A glutamate flanked by other acidic side chains projects from a helix of the target, a bacterial zinc finger DksA/TraR C4-type domain-containing protein, toward two loops of a nanobody.

Target sequence: MLDKKKIKEKLETERDVLLEELRDMGKLNTDTGEWEATPEVLDAPEADQNDMADRFEDFEARSSMIKTLEPRLNNILRALKGLNRESFGKCEVCKKTIEMDRLEINPAARTCKEHLK

Starting nanobody: QVQLQESGGGLVQAGGSLRLSCTTSGFTSFIREISWFRQAPGEEREFVGAIFVSGGDTDYADSVKGRFTISRDNAKNTFYLQMNSLKTEDTAVYYCAAKVIRTLDSGDIVAGRYWGQGTQVTVSS

Backbone model:
Amino acid sequence: MLDKKKIKEKLETERDVLLEELRDMGKLNTDTGEWEATPEVLDAPEADQNDMADRFEDFEARSSMIKTLEPRLNNILRALKGLNRESFGKCEVCKKTIEMDRLEINPAARTCKEHLK
Amino acid sequence: QVQLQESGGGLVQAGGSLRLSCTTSGFTSFIREISWFRQAPGEEREFVGAIFVSGGDTDYADSVKGRFTISRDNAKNTFYLQMNSLKTEDTAVYYCAAKVIRTLDSGDIVAGRYWGQGTQVTVSS
Repeated sequence: MLDKKKIKEKLETERDVLLEELRDMGKLNTDTGEWEATPEVLDAPEADQNDMADRFEDFEARSSMIKTLEPRLNNILRALKGLNRESFGKCEVCKKTIEMDRLEINPAARTCKEHLK
Repeated sequence: QVQLQESGGGLVQAGGSLRLSCTTSGFTSFIREISWFRQAPGEEREFVGAIFVSGGDTDYADSVKGRFTISRDNAKNTFYLQMNSLKTEDTAVYYCAAKVIRTLDSGDIVAGRYWGQGTQVTVSS
């Protein structure tokens, strides 16, 4: 079983990577607490239509990725807050201990393999 | 896991050139970025440059712009740091790092950063 110090280090590393990715794609809206994609504006005044279309597709891709990554960041932050609780490492559904191999790969896992989603 | 191995470090005279290699293995298809960092004794680790895998774009610290170039092998397992016009200030241990974002079979997303062991570059005057 991973010790809590190693689990904390893994969670902090993952948090830092996710924050880097989110900051590259958008900004945290401090009023709502949600991450929002920043539009990328072409600096050249003579940008052609293909450049404009690529920029719209990039914005949509960034927005989609933020929606994918933000829930993961929130799970990591929750796991960090809960490291010292008795419920740490236990499935939220059945309350049994989450499998060690699952926790080694995904230290923010909230459910065991039998209760995915 | 992703594993990284640096090679190509050594002693070189100022004004010279050196090419470092970073060989990647493991879950390499999930690598989003390969970065180079360096650390001189008594200093914090410093960003040198990065290559973004999906687009091939590169970014460099101001101190190395125009002198250092990051590139990728066509086989996509090896990344290079070409260092030209080396200065004594470039003396450091150089590390490559991989930023990984991966979807597991469970559907969960995990992120990580993996580091190589480092390779020493020494630039003599």

That glutamate is E21, with E20 and D24 beside it. The nanobody's CDR1 and CDR3 meet there, and CDR3 also reaches the target's E14, L69 and R102. Numbering runs sequentially along each chain, without an antibody scheme. All structures and outcomes here are computed from models of the interface, not measured. Each variant is built on the best design so far, the incumbent, and compared with it.

The first variant combines L104→W and A111→H. The leucine rests on target I105, while the alanine lies against E14, V17 and L18, with a backbone hydrogen bond to E14. Predicted affinity falls steeply, and no reliable pose emerges. Either larger ring might be hard to accommodate.

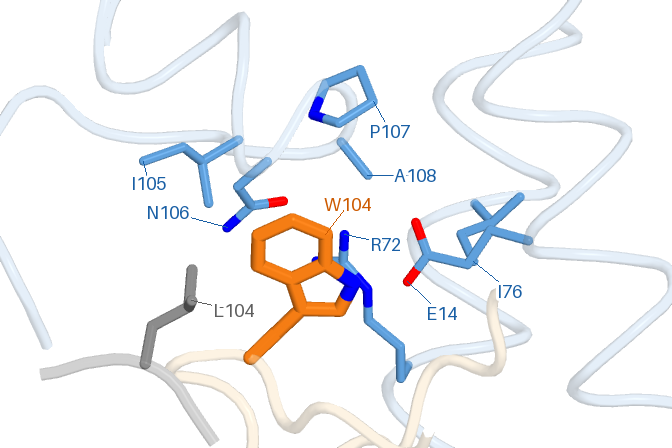
L104→W laid onto the earlier design's pose near I105 and N106, with the old side chain gray, the new one orange and target residues blue. Only one of the repeated predictions is pictured each time, with dashes for its possible hydrogen bonds; only those that persist from model to model count as bonds in the text.

E33→K changes a glutamate lying close to target E21, and K99→V replaces a lysine that forms salt bridges with E20 and E21. The pair is predicted to strengthen binding and becomes the incumbent. K33 bridges to E21 and D24, while V99 still touches E21. Turning repulsion into attraction plausibly outweighs the lost bridges, though neither substitution is tested alone.

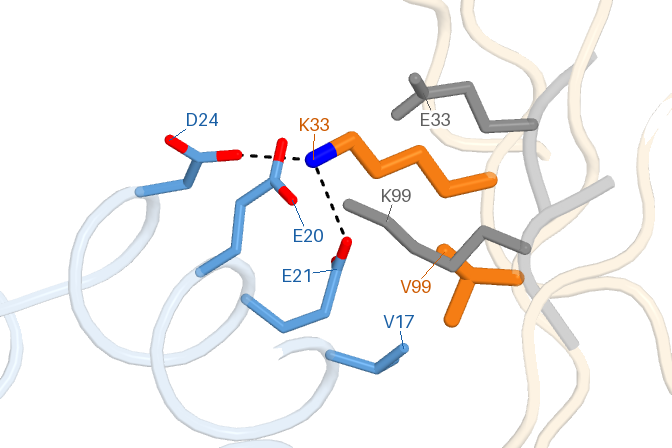
K99→V and E33→K with target V17, E20, E21 and D24.

Next come S106→F and R113→M. The serine hydrogen-bonds to target R102 and touches L116; the arginine lies on V17 and pairs with E20 and E21. This is a poorer predicted binder. F106 contacts the target's R102, K113 and L116, but the nanobody's M113 only grazes V17, so the added packing may not repay the missing salt bridges.

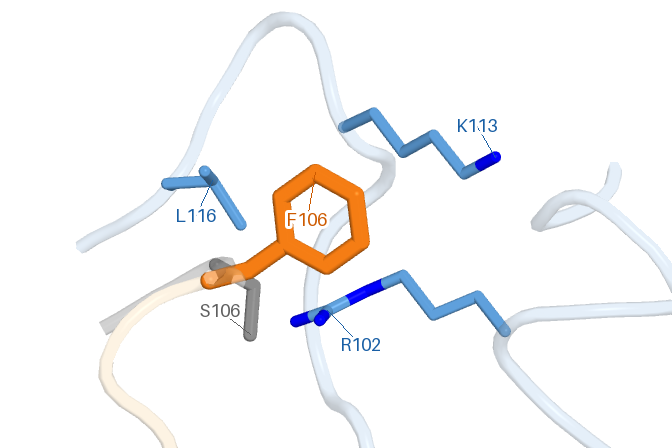
S106→F beside target R102, K113 and L116.

D108→F replaces an aspartate that pairs with target R102 and hydrogen-bonds to N106. Predicted affinity is far lower, and the nanobody cannot be placed with confidence. A phenyl ring can make neither bond, and its bulk may also be unwelcome.

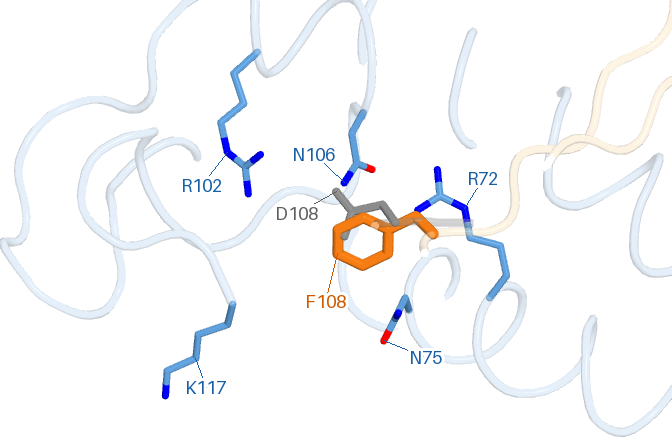
D108→F near target R72, R102 and N106.

V99→Y and S106→W put aromatic rings where valine touches target E21 and serine meets R102 and L116. The variant is expected to be a much weaker binder. Crowding is a reasonable guess, but without a trustworthy pose it cannot be assigned to either position.

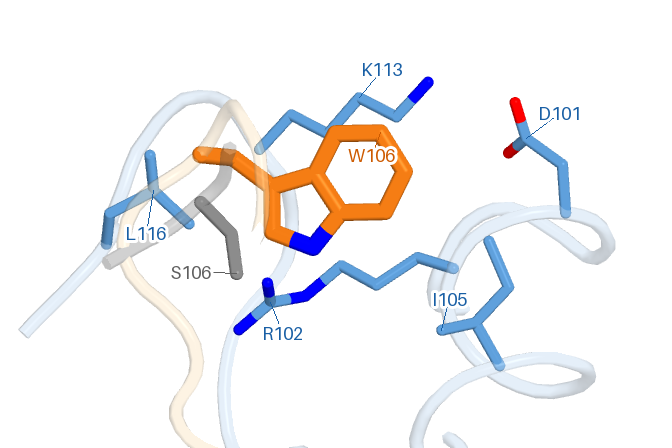
S106→W near target R102, I105 and L116.

V99→I adds one carbon to the side chain resting on target E21. Predicted affinity is essentially unchanged, so valine stays. Isoleucine reaches V17 as well as E21, which suggests room for modest growth but little reward for it.

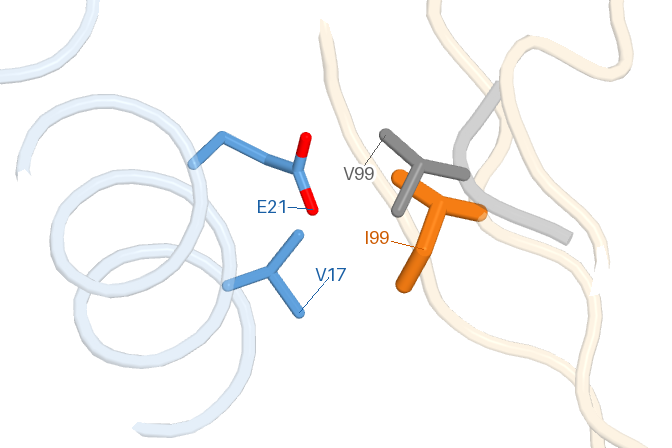
V99→I with target V17 and E21.

R32→I replaces a CDR1 arginine that, in the incumbent, leans on target M65. Predicted affinity falls. Isoleucine touches M65 too, so the contacts do not explain the difference; losing a positive charge near the acidic helix may be responsible.

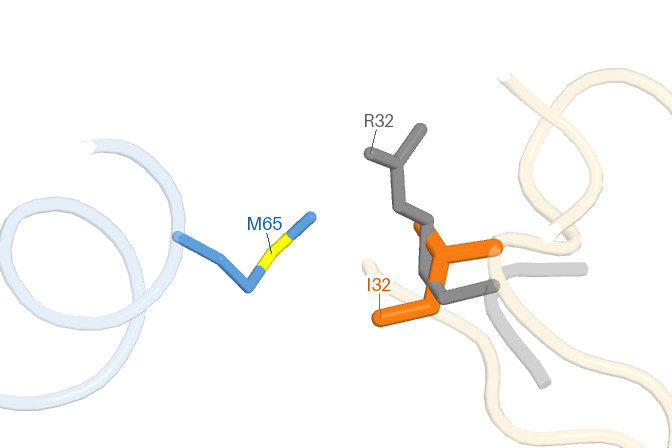
R32→I beside target M65.

D108→E lengthens the acid that engages target R102 and N106. This is a better predicted binder and takes over as incumbent. Glutamate keeps both the salt bridge and the hydrogen bond, while in CDR1, R32 now lies against target E21 and K33 gains a bridge to E20. The extra methylene may let the nanobody settle more comfortably against the helix.

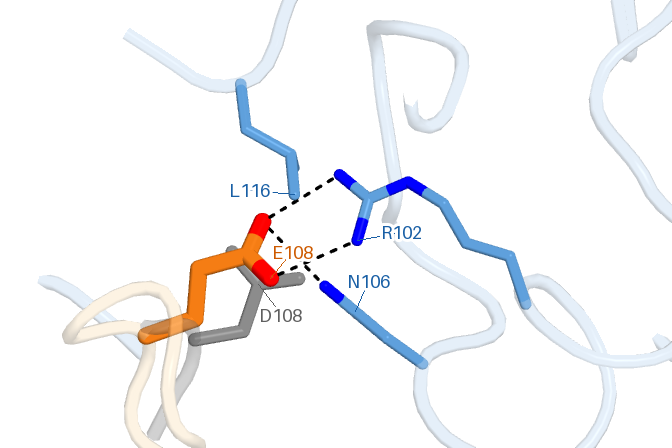
D108→E with target R102, N106 and L116.

In CDR2, D57→R reverses the charge of a residue with no lasting target contact. Predicted affinity rises, and the substitution is carried forward. R57 forms a salt bridge with target D24, the likely source of the gain, although the nanobody's D59 now sits near that same acid.

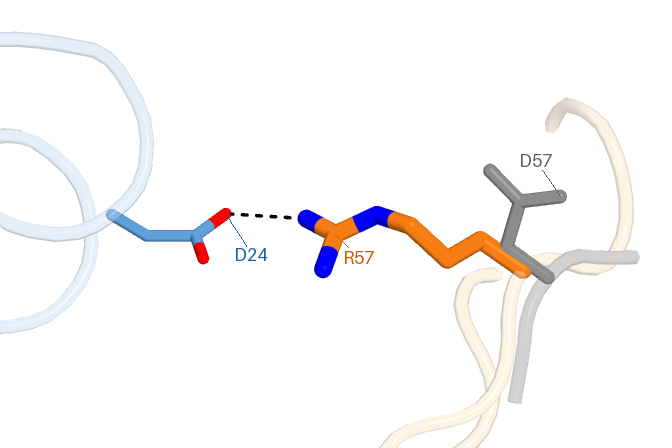
D57→R beside target D24.

F52→R replaces a CDR2 ring that only brushes target E21 and D24. Predicted affinity holds level, and the incumbent stands. R52 bridges to both acids, but the nanobody's R32 and K33 lose their packing against E21. The basic side chains may simply be competing for the same partners.

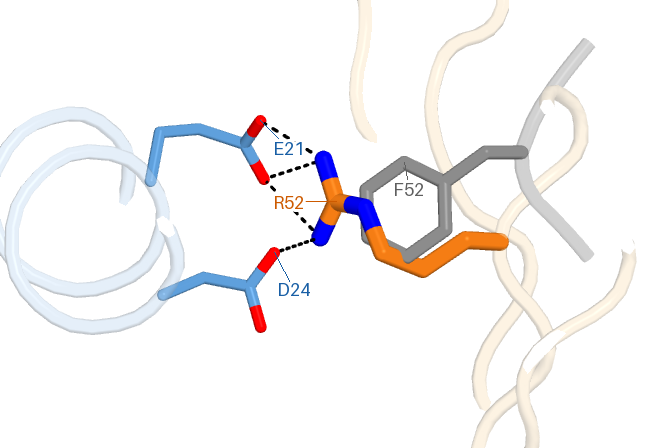
F52→R with target E21 and D24.

A111→H and G112→I enlarge neighbouring CDR3 residues: the alanine against target E14 and L18, and a glycine that skims V17. The pair is predicted to weaken binding greatly. No dependable pose results, perhaps because this stretch of loop lies too close to the helix for the added bulk.

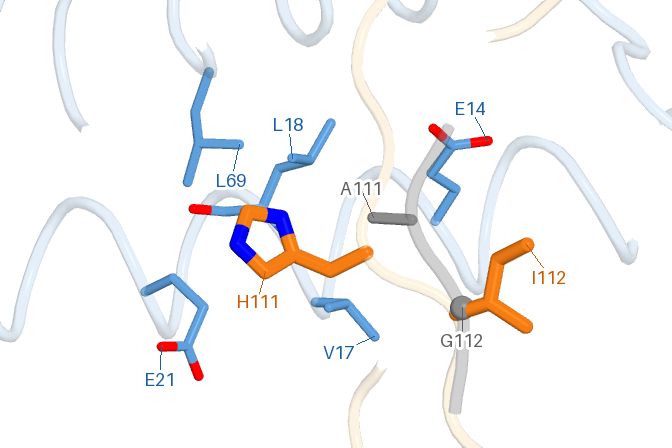
A111→H and G112→I laid onto the earlier design's pose, near target E14, V17 and L18.

F52→Y adds a hydroxyl to the ring near target E21 and D24, and I101→L reshapes the side chain on L69. Predicted affinity is lower. Y52 hydrogen-bonds to D24 and L101 touches both M65 and L69, yet the nanobody's R32 and V110 lose packing on E21 and N106, respectively. Those losses may outweigh the local gains.

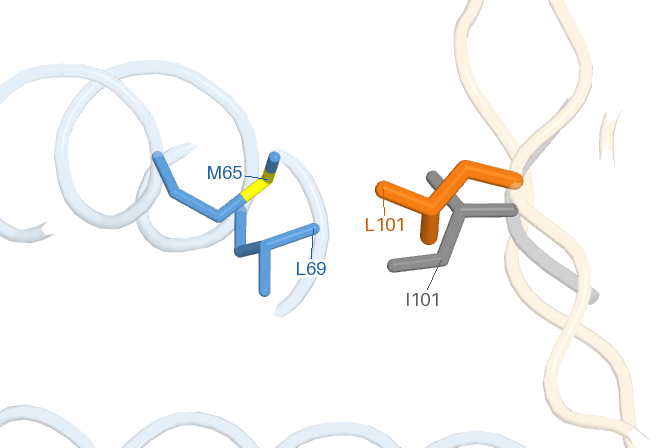
I101→L with target M65 and L69.

D59→R reverses the charge lying close to target D24, while I101→Y changes the contact with L69. The result is a poorer predicted binder. R59 pairs with D24, and Y101 hydrogen-bonds to E21 while touching M65 and L69. However, the nanobody's R57 loses its D24 bridge, and R32 and K33 stop packing against E21, so the new contacts seem to displace existing ones.

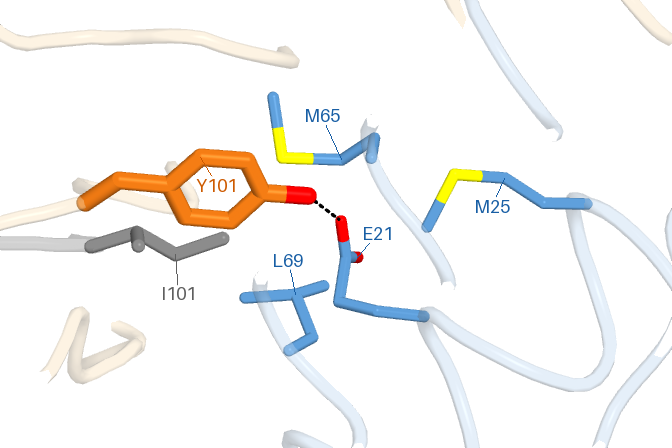
I101→Y among target E21, M25, M65 and L69.

V110→L alters a valine lying against target R72 and N106, and R113→M removes an arginine that touches V17 and pairs with E20. Predicted affinity is about the same, and neither is kept. L110 contacts I105 and N106, and M113 stays on V17. Either the lost bridge matters little here or the leucine compensates.

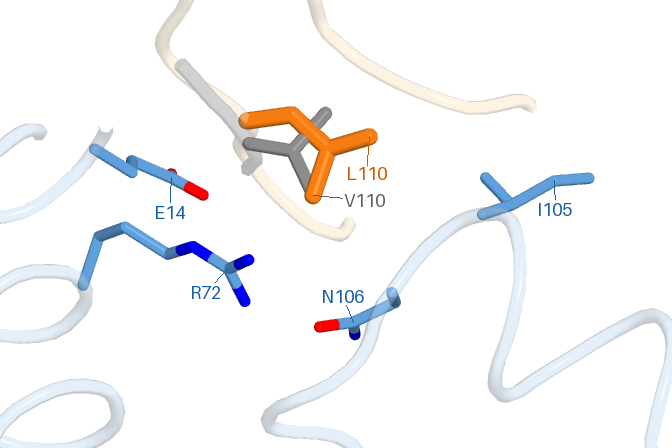
V110→L near target R72, I105 and N106.

R32→T shortens the arginine that now lies along target E21 and forms a salt bridge with it. The variant is expected to be a weaker binder. Threonine hardly reaches M65, and the nanobody's K33 switches from E20 to D24 as R57 loses its bridge. R32 may help organise the surrounding charge network.

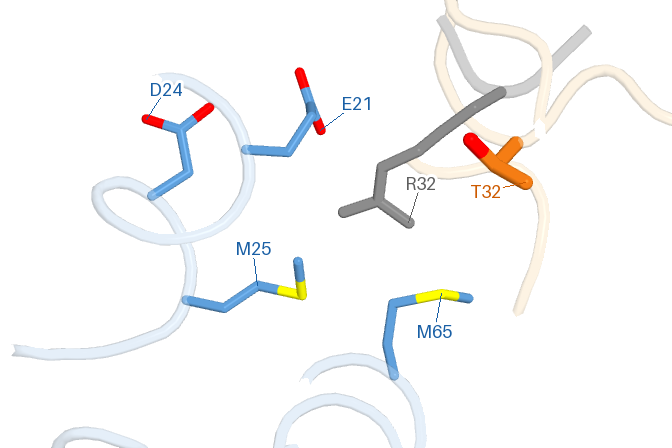
R32→T near target E21, D24 and M65.

R57→H exchanges the arginine paired with target D24 for a shorter, mostly neutral residue. Predicted affinity falls. Histidine finds no stable partner, and the nanobody's K33 again leaves E20 for D24. Position 57 probably needs both reach and positive charge.

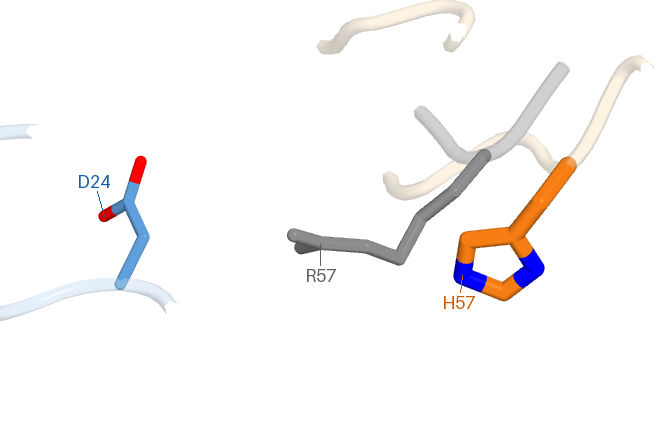
R57→H beside target D24.

K33→D reverses the lysine bridging target E20 and E21, and G112→I enlarges the glycine near V17. Together they are predicted to weaken binding. D33 sits close to E21, I112 makes no lasting contact, and the nanobody's E108 loses its bridge to R102, although R32 picks up D24. Charge repulsion and a shifted CDR3 could both contribute.

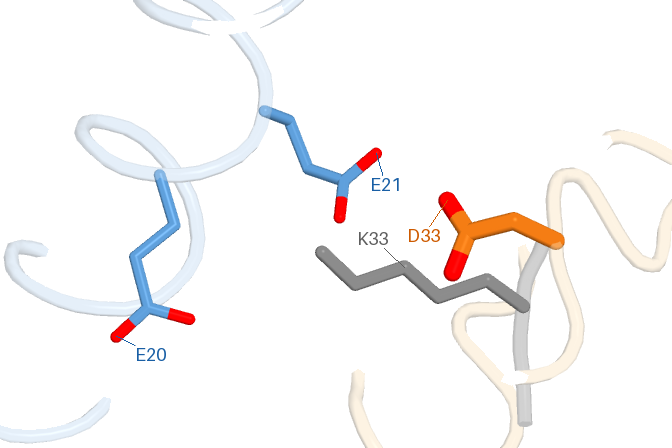
K33→D with target E20 and E21.

A111→K puts a long, basic side chain where alanine touches target L18 and makes its backbone hydrogen bond to E14. Predicted affinity falls sharply, with no credible pose. Although lysine could in principle pair with E14, space here appears to matter more than charge.

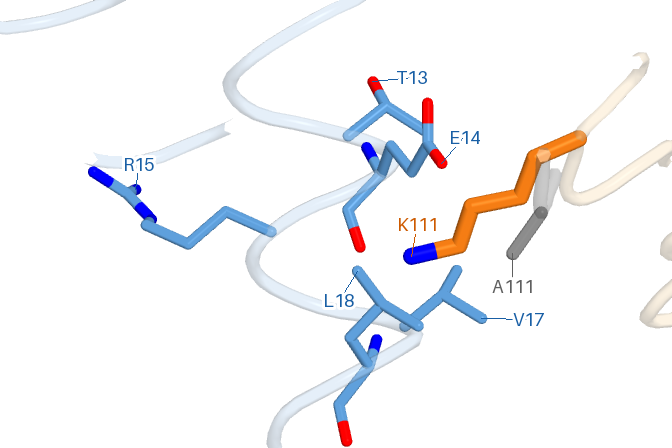
A111→K laid onto the earlier design's pose, near target E14, V17 and L18.

The best design of the series carries E33→K, D57→R, K99→V and D108→E. It is a far better predicted binder than the start, though confidence in its modelled interface is only moderate.

Final sequence: QVQLQESGGGLVQAGGSLRLSCTTSGFTSFIRKISWFRQAPGEEREFVGAIFVSGGRTDYADSVKGRFTISRDNAKNTFYLQMNSLKTEDTAVYYCAAVVIRTLDSGEIVAGRYWGQGTQVTVSS

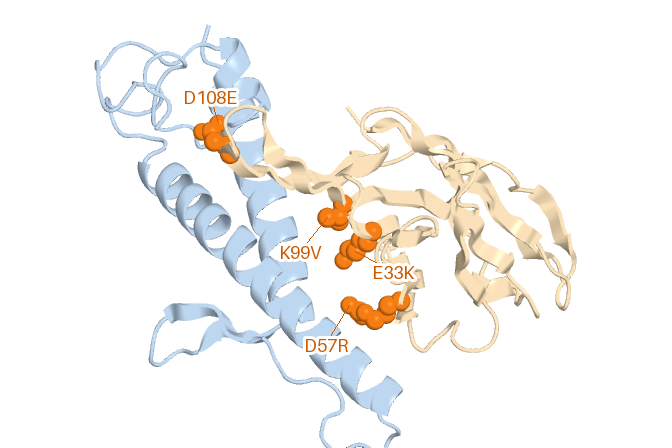
The whole final complex, with the target pale blue, the nanobody pale orange and side chains that differ from the start as orange spheres.

The predictions favor long, basic side chains at nanobody positions 32, 33 and 57, facing the target's E20, E21 and D24. Further arginines at 52 or 59 bring no net gain in the variants tried, probably because those acids already have partners. At 108 the preference reverses: target R102 and N106 suit an acid, with glutamate ahead of aspartate.

Between these charged patches, the favored design uses aliphatic CDR3 residues: V99 on target V17 and E21, I101 on L69, L104 on I105, I109 on T68, and V110 on R72 and N106. Position 111 appears to need a small residue, with alanine keeping the backbone close to E14. The predictions argue against bulk at 111, a ring at 108 and the removal of positive charge from CDR1 or position 57. Large aromatics at 99, 101, 104 and 106 also look unfavorable, though each is seen only alongside another substitution.